# Minibinder against the PTS EIIA type-1 domain of *Vagococcus entomophilus*

The most distinctive residue of this site is a histidine on a target strand, the one that carries the phosphate in this family of sugar-transport proteins. Around it lay a mostly greasy surface of leucine, valine and proline, edged by lysines and by a loop with an exposed phenylalanine. The target was the PTS EIIA type-1 domain-containing protein from *Vagococcus entomophilus*, and the binder was a helical minibinder of 90 residues. The structures were modelled and the binding outcomes predicted from them; nothing here was measured.

Target sequence: MALYAPIHGKILALEGLRPHPLAKKLVGDGFAVLPFQGKVVAPFEGKIEAILANNHTIVLIEKNGLKVLIHIGVNTKQAPMEYFTLQRNVGDTVFPGEELVHFDLVKLKENGYDSRTMVIFPEVFMEQQLSIYARNEVRELEFLGEIFEGVTE

Starting binder sequence: NDDDDDDEDDEKAIEVLKKIIKLLKKAIEKGLSKEDWEEIIEVAEKELEIVEDEEFQDALEIIIAFGLFAKGYPKKRIEEILEFLEEIVK

Modelled complex:
Amino acid sequence: MALYAPIHGKILALEGLRPHPLAKKLVGDGFAVLPFQGKVVAPFEGKIEAILANNHTIVLIEKNGLKVLIHIGVNTKQAPMEYFTLQRNVGDTVFPGEELVHFDLVKLKENGYDSRTMVIFPEVFMEQQLSIYARNEVRELEFLGEIFEGVTE
Amino acid sequence: NDDDDDDEDDEKAIEVLKKIIKLLKKAIEKGLSKEDWEEIIEVAEKELEIVEDEEFQDALEIIIAFGLFAKGYPKKRIEEILEFLEEIVK
């Protein structure tokens, strides 16, 4: 399955965000982005399954069942709630490019918050593998990698 | 001495985490119902809104994420989550 960027920024390896438990892949494999813009968009057609208030975390289910967790920032739970503006509600159907959350990247930076955003695929731990081909900057909806069945040759 | 609101919130978070750890240990042995998972998620979400300690916030977030996707997780992954949580409450 082709993967597209939900946020404009610089691609990072999850390992670089340790010791955060999501970066330890306890929930699943994934990647991170250092955002250049304070906007998260739907990377696919799907549905918003959950939004976690204190973590600014969005849980999406792709129309064919791929599950994605998007965690905005590393320790941004302590940031003022006014820095984050929801554009959608739990249960909404979304299409690629539809805005999900705006966040005030300038305010986060000015107040010393870490804006690096994690994108986690909880189901990538069984028969699936994640490959990220993008190396530097990705724009919203730019092809960046894939998830495929982990059949060894 | 400042054992008022902030200290009581941390102690409450530890108690919530210990309760969840017991439920996860039961899940390894016997499984948990859909209703049990929904309760764990609800309790963790409510506590996450009030706890200020970053380490407890991370623990609660992991529990919620795990609970939302637990259906396919192997026993070894649950054990890894438990190991992480037990270090937090020590």
């Amino acid at each position: 399955m082709a993967l597209y960027a939900p946020i404009h920024g610089k691609i990072l390896a999850l390992e670089g965000l340790r010791p955060h438990p999501l970066a330890k892949k306890l929930v699943g494999d994934g990647f991170a982005v250092l955002p250049f813009q304070g906007k998260v968009v739907a990377p696919f057609e799907g549905k918003i399954e959950a939004i976690l208030a204190n973590n600014h975390t969005i849980v999406l289910i792709e129309k064919n069942g791929l599950k994605v967790l998007i965690h905005i920032g590393v320790n941004t739970k302590q940031a003022p709630m006014e820095y984050f503006t929801l554009q959608r509600n739990v249960g909404d159907t979304v299409f690629p490019g539809e805005e999900l959350v705006h966040f005030d990247l300038v305010k986060l930076k000015e107040n010393g918050y870490d804006s690096r955003t994690m994108v986690i695929f909880p189901e990538v731990f069984m028969e699936q593998q994640l490959s990220i081909y993008a190396r530097n900057e990705v724009r919203e909806l730019e092809f960046l990698g894939e998830i495929f069945e982990g059949v060894t040759e | 001495n400042d054992d008022d609101d902030d200290d009581e919130d941390d102690e409450k978070a530890i108690e919530v985490l210990k309760k969840i750890i017991k439920l996860l240990k039961k899940a390894i042995e016997k499984g948990l119902s859909k209703e049990d998972w929904e309760e764990i998620i609800e309790v963790a979400e409510k506590e996450l809104e009030i706890v200020e300690d970053e380490e407890f916030q991370d623990a609660l977030e992991i529990i919620i994420a795990f609970g939302l996707f637990a259906k396919g997780y192997p026993k070894k992954r649950i054990e890894e989550i438990l190991e992480f949580l037990e270090e937090i409450v020590k």

The histidine is target His71. In the starting model, binder helix 3 crossed the strands beside it, with Glu61 hydrogen-bonded to His71 and Thr57 and Phe69 set against Val59, Lys67 and Pro122. Binder helix 4 and the loop before it covered target residues Pro21, Leu26, Val27 and Phe125. Each variant below was built on the incumbent, the best design up to that point.

## The Asn75 edge and the Pro21 corner

Carrying Glu54His, the binder was predicted to form an interaction with the target that about matched the incumbent's, so the starting design stayed in place. Residue 54 sits on binder helix 3, at the polar edge of the site. Glu54 had rested against target Asn75; His54 touched both Asn75 and Gln78. Both target residues are uncharged, which may be why exchanging an acid for a histidine mattered little.

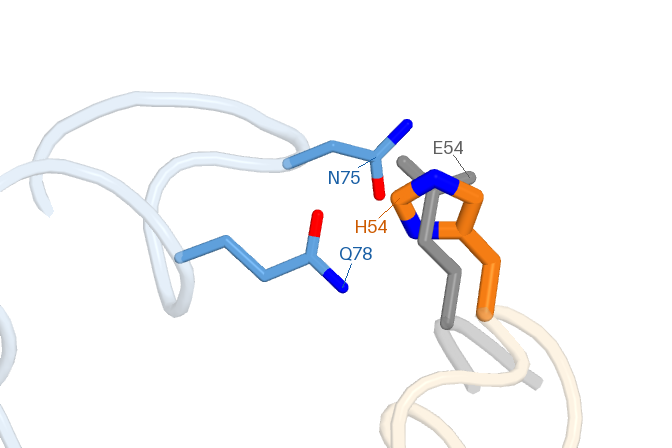
Close-up of Glu54His, with the old side chain in gray, the new one in orange and target residues Asn75 and Gln78 in blue. Dashes in these pictures mark polar contacts in a single prediction; the text follows the consensus of the predictions, so the two can differ.

Judged against the incumbent, the Glu54Asn variant's predicted hold on the target was neither clearly firmer nor looser, and the starting design was kept again. The shorter, neutral Asn54 gave up the contact with Asn75 and rested against Gln78 instead. One polar neighbor was exchanged for another, probably a small change at this edge.

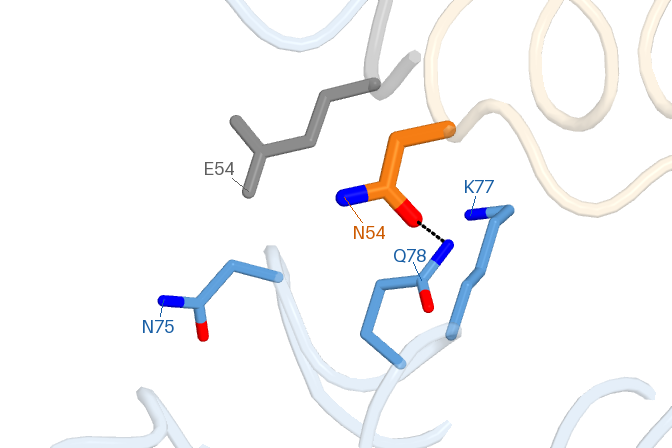
Close-up of Glu54Asn, with target residues Asn75, Lys77 and Gln78.

Phe84Tyr was examined next, on binder helix 4. Binding to the target was predicted to be enhanced by it, and the variant became the incumbent. Phe84 had covered target Pro21 and Leu26, and Tyr84 covered the same two residues. The mutation kept the aromatic ring and added a hydroxyl, but the contacts themselves do not explain the gain.

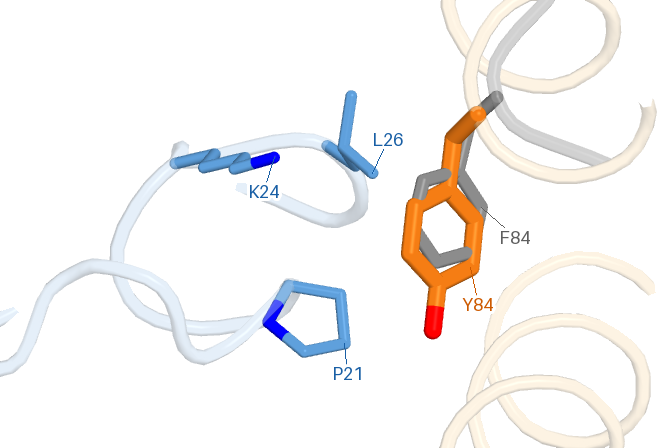
Close-up of Phe84Tyr, with target residues Pro21, Lys24 and Leu26.

In the Glu54Pro + Ile81Val variant, the bond with the target was predicted to be about as strong as in the incumbent, which was retained. Pro54 kept only a slight touch on Gln78, in place of Glu54's contact with Asn75. On helix 4, the smaller Val81 likewise only grazed Leu26, which Ile81 had covered. Binder Tyr73 also lost a hydrogen bond to the backbone of Pro122. None of these contacts seems to have carried much of the predicted binding, though the two mutations could have offset each other.

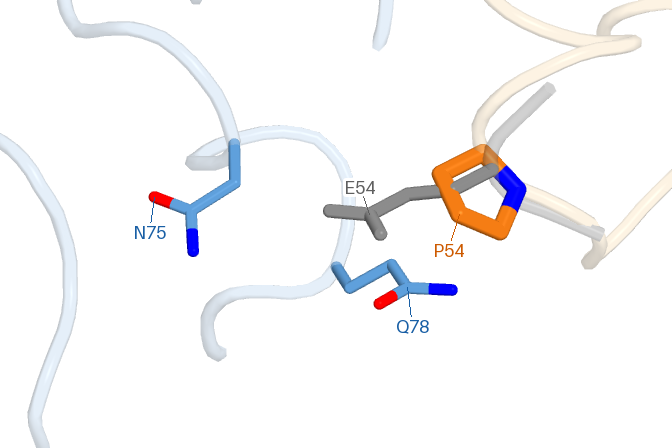
Close-up of Glu54Pro, with target residues Asn75 and Gln78.

## Helix 3 over His71

The Asp58Asn + Ala65Glu variant was predicted to bind the target better, and it became the incumbent. Asp58 had touched Pro21 and formed a salt bridge with Lys77; Asn58 kept Pro21 and hydrogen-bonded to Asn75 instead. Ala65 had lain against Val27, whereas Glu65 reached Leu22 and Leu69 and hydrogen-bonded to His71. Glu61 lost its own hydrogen bond to that histidine. An acid beside a histidine is a plausible source of the gain, but the pair was tested together, so neither mutation can be credited alone.

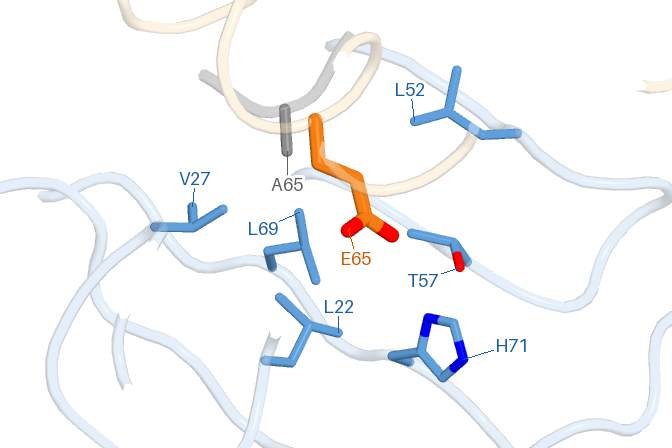
Close-up of Ala65Glu, with target residues Leu22, Val27, Leu52, Thr57, Leu69 and His71.

Carrying Glu61Arg + Glu65Ser, the binder was predicted to form an interaction with the target that was far weaker than the incumbent's, so neither mutation was kept. Glu61 had made only light contact with Ala53, His71 and Lys77; Arg61 lay against Lys77, placing two positive charges together. Ser65 was too short to keep Glu65's contacts with Leu22, Leu69 and His71, and met Val27 instead. Arg77 also lost its hydrogen bonds to the backbone of Leu26 and Val27. Like charges and a lost acid are both likely contributors, in unknown shares.

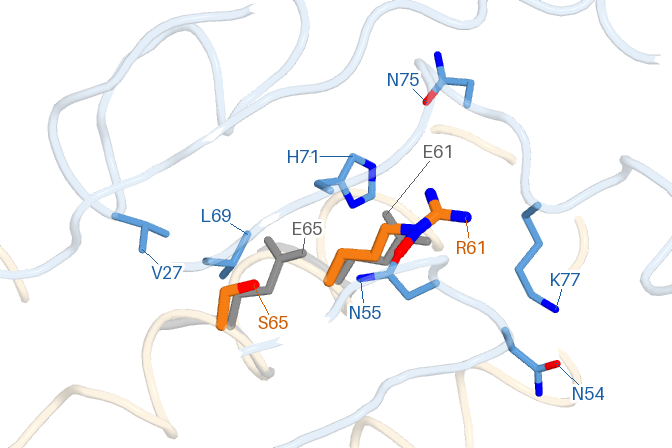
Close-up of Glu65Ser and Glu61Arg, with target residues Val27, Asn54, Asn55, Leu69, His71, Asn75 and Lys77.

## From helix 1 to the strand core

Judged against the incumbent, the Glu29Lys variant's predicted hold on the target was neither clearly firmer nor looser, and the incumbent stayed. Residue 29 lies on binder helix 1 and had no lasting contact with the target as either glutamate or lysine. Even a full reversal of charge probably counts for little so far from the interface. A few contacts shifted elsewhere, including the loss of Arg77's hydrogen bond to the backbone of Leu26.

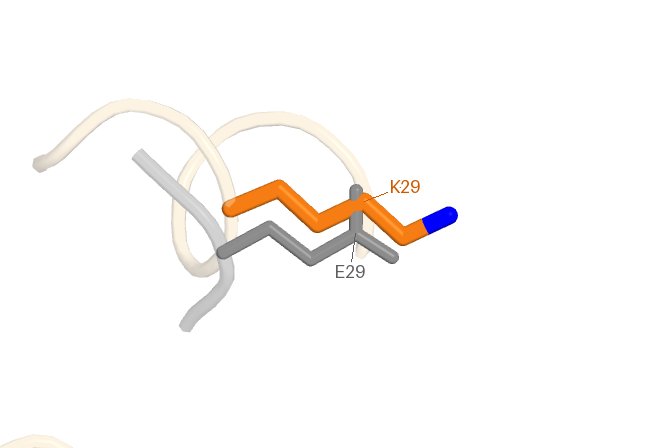
Close-up of Glu29Lys, with no target residue close enough to be drawn.

Leu68Ile + Phe69Trp was examined on binder helix 3. Binding to the target was predicted to be more or less unaffected by the pair, which was not carried forward. Leu68 had rested on Leu52, while Ile68 met Val59. Phe69 had filled a pocket of Val27, Val59, Lys67, Leu69 and Pro122; Trp69 kept Val59, Lys67 and Pro122, gained Ile61, and gave up the other two. Both exchanges kept greasy side chains against a greasy surface, which may explain the small effect.

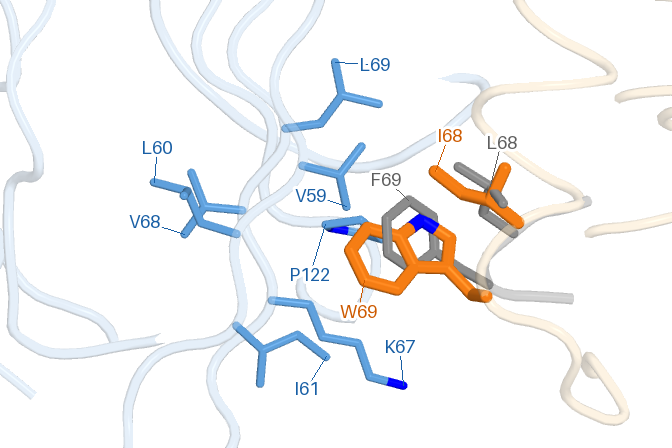
Close-up of Phe69Trp and Leu68Ile, with target residues Val59, Leu60, Ile61, Lys67, Val68, Leu69 and Pro122.

In the Glu65Arg variant, the bond with the target was predicted to be far weaker than in the incumbent, which remained in place. Arg65 still touched Leu22 and Leu69 and still hydrogen-bonded to His71, and it added contact and a hydrogen bond with Thr57. Nearby, Asn58 lost its hydrogen bond to Asn75, and Ile62 lost Val27. Since the local contacts were largely preserved, the reversed charge is the likelier problem: this spot seems to suit an acid, not a base.

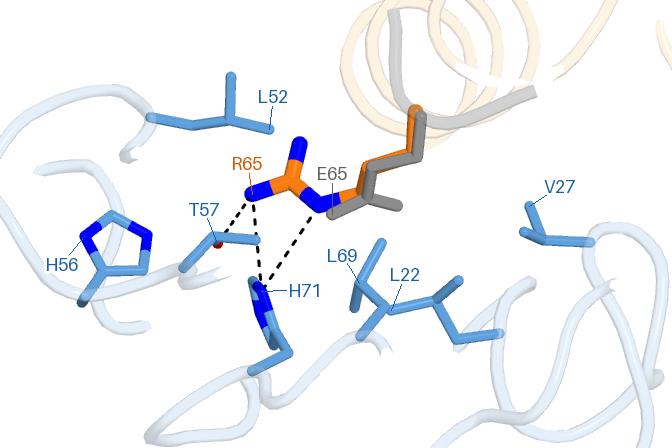
Close-up of Glu65Arg, with target residues Leu22, Val27, Leu52, His56, Thr57, Leu69 and His71.

## The Phe125 loop and helix 4

The Arg77Asn variant was predicted to bind the target about as well as the incumbent, which did not change. Arg77, on binder helix 4, had hydrogen-bonded to the backbone of Leu26 and Val27. The shorter Asn77 lost both bonds and settled against Phe125. Tyr73 moved its contact from Pro122 to Val27, which may have made up for part of the loss.

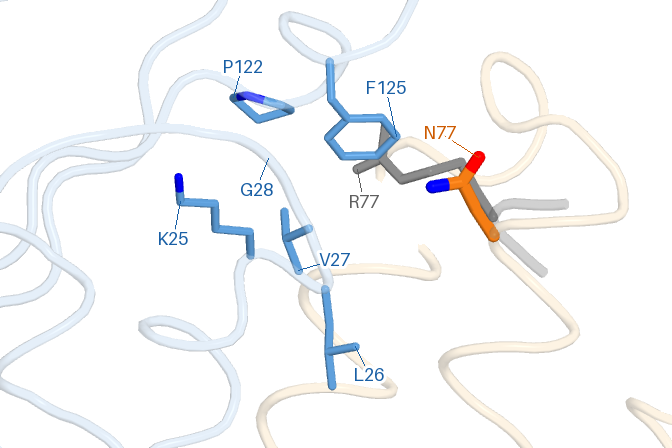
Close-up of Arg77Asn, with target residues Lys25, Leu26, Val27, Gly28, Pro122 and Phe125.

Carrying Glu80Asp, the binder was predicted to form an interaction with the target that about matched the incumbent's, and the incumbent was kept. Residue 80, also on helix 4, made only fleeting contact with Leu26 before and after. The mutation kept the negative charge and shortened the side chain slightly, so little change is unsurprising. Arg77 did lose its hydrogen bond to the backbone of Leu26.

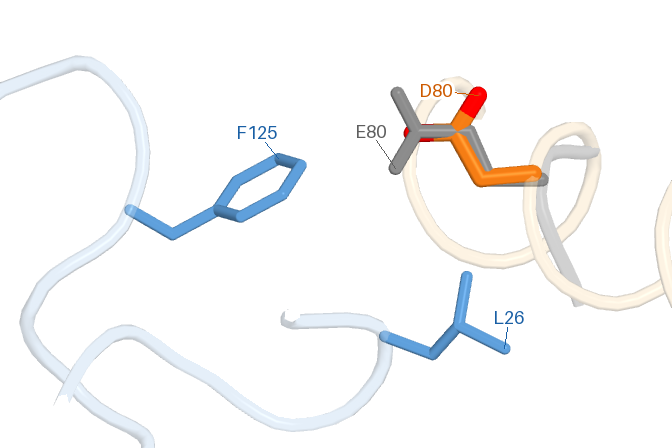
Close-up of Glu80Asp, with target residues Leu26 and Phe125.

Judged against the incumbent, the Glu52Gln + Tyr73Phe variant's predicted hold on the target was firmer, and it became the new incumbent. In one binder loop, residue 52 lost the hydrogen bond from its backbone to Gln78 and kept only a light touch there. In the loop before helix 4, Tyr73 had hydrogen-bonded to the backbone of Val27 and touched Pro122 and Phe125; Phe73 lay against Val27 and Pro122. Arg77 now hydrogen-bonded to the backbone of Pro122 and Val124. A ring without a hydroxyl suits this greasy patch, but the two mutations were not separated.

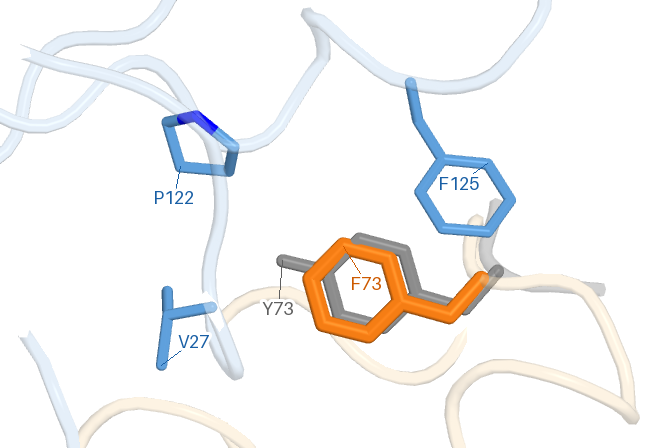
Close-up of Tyr73Phe, with target residues Val27, Pro122 and Phe125.

Arg77Asn was examined again, now on the new incumbent. Binding to the target was predicted to be diminished by it, and Arg77 was kept. This time Arg77 had been hydrogen-bonded to the backbone of Val27, Pro122 and Val124, and Asn77 kept only the contact with Phe125. Glu65 also lost its hydrogen bond to His71. Arginine had more bonds to lose here than in the earlier background, which may be why the same mutation now cost something.

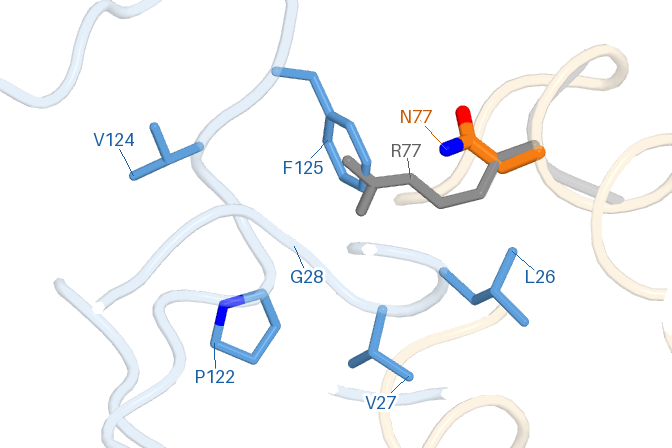
Close-up of Arg77Asn on the later incumbent, with target residues Leu26, Val27, Gly28, Pro122, Val124 and Phe125.

## His71 and the Pro21 corner again

In the Glu65Gln variant, the bond with the target was predicted to be weaker than in the incumbent, so Glu65 stayed. Gln65 still lay against Leu22 and Leu69 but no longer hydrogen-bonded to His71. Glutamine is nearly the same size as glutamate and lacks its negative charge, so the charge itself probably matters beside this histidine.

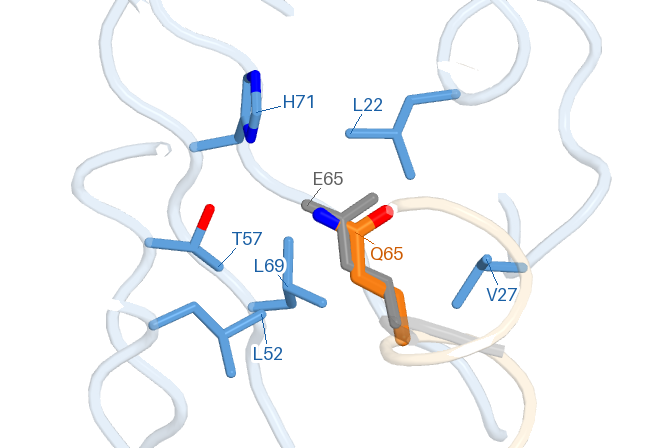
Close-up of Glu65Gln, with target residues Leu22, Val27, Leu52, Thr57, Leu69 and His71.

The Ile62Thr variant was predicted to bind the target better, and it became the incumbent. Ile62, on helix 3, had touched Pro21, Leu22, Leu26 and Val27; Thr62 kept only Pro21. Around it, Asn58 gained contact with His20, Glu65 with Thr57, and Phe66 with Val27, while Ile64 lost Leu52. The smaller side chain may have let its neighbors settle closer, outweighing the greasy contact given up.

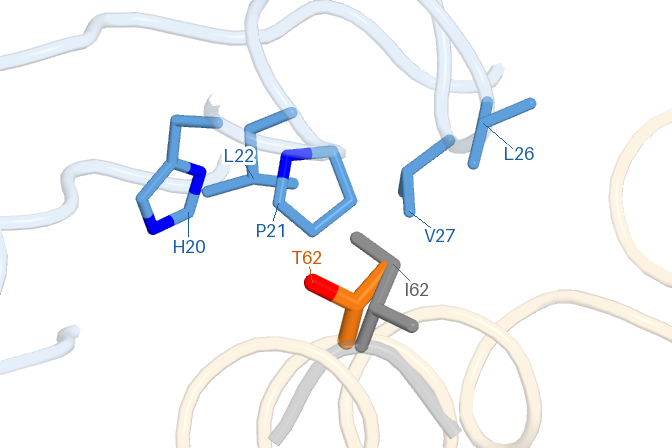
Close-up of Ile62Thr, with target residues His20, Pro21, Leu22, Leu26 and Val27.

Carrying Leu48Asn + Arg77Asn, the binder was predicted to form an interaction with the target that was far weaker than the incumbent's, and the pair was rejected. Residue 48, on helix 2, kept its contact with Lys77 and its backbone hydrogen bond to that residue. Asn77 lost all three of Arg77's hydrogen bonds to the backbone of Val27, Pro122 and Val124, keeping only Phe125. The loss of arginine's reach is a likely part of the cause; the share due to Leu48Asn is unresolved.

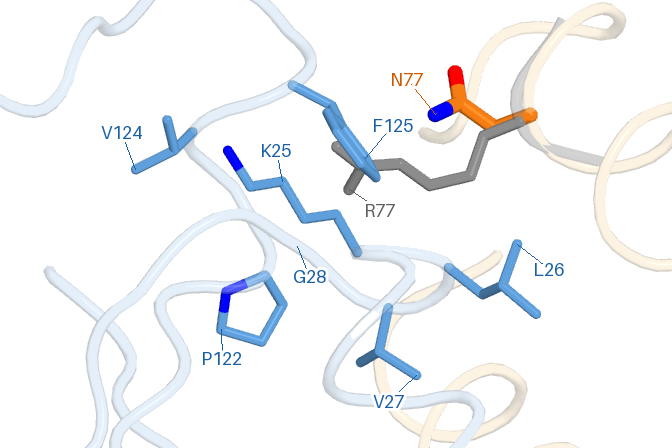
Close-up of Arg77Asn from the paired variant, with target residues Lys25, Leu26, Val27, Gly28, Pro122, Val124 and Phe125.

## The final design

The best design overall was the Ile62Thr variant, which also carried Glu52Gln, Asp58Asn, Ala65Glu, Tyr73Phe and Phe84Tyr. It was predicted to bind far better than the starting design, with a confidently modelled interface.

Final binder sequence: NDDDDDDEDDEKAIEVLKKIIKLLKKAIEKGLSKEDWEEIIEVAEKELEIVQDEEFQNALETIIEFGLFAKGFPKKRIEEILEYLEEIVK

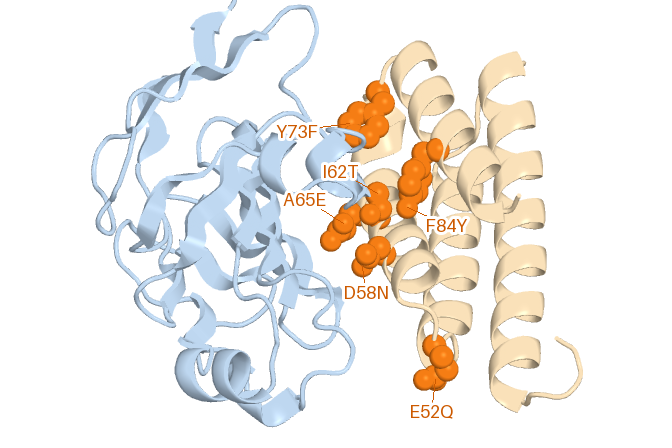
The whole final complex, with the target in pale blue, the binder in pale orange and the side chains that differ from the start as orange spheres.

## What this target wants from a binder

The predictions favored a negatively charged side chain facing His71. At binder position 65, glutamate outdid glutamine and, by a wide margin, arginine; serine also did far worse, but only alongside Glu61Arg. That pairing is also a caution, though not proof, against placing a positive charge near Lys77.

Beside the Phe125 loop, they favored a long, basic side chain at position 77, able to hydrogen-bond to the target's backbone. Its value depended on the background: asparagine cost nothing clear at first, but did once arginine had more backbone partners.

The greasy surface called for aromatic rings at positions 69, 73 and 84. Tyrosine was favored over phenylalanine at 84. Phenylalanine at 73 came with a gain shared with Glu52Gln, and tryptophan at 69 was tolerated alongside Leu68Ile. Near Pro21, a small, polar threonine at 62 was favored over a bulkier isoleucine, so more greasy contact was not always better. Asparagine at 58 was part of a favorable pair, but its own effect is unknown.

Positions 54 and 80, at the margins, and 29, away from the target, appeared tolerant of the changes tried. The predictions favored spending effort on the His71 contact, the backbone bonds of Arg77 and the fit around Pro21.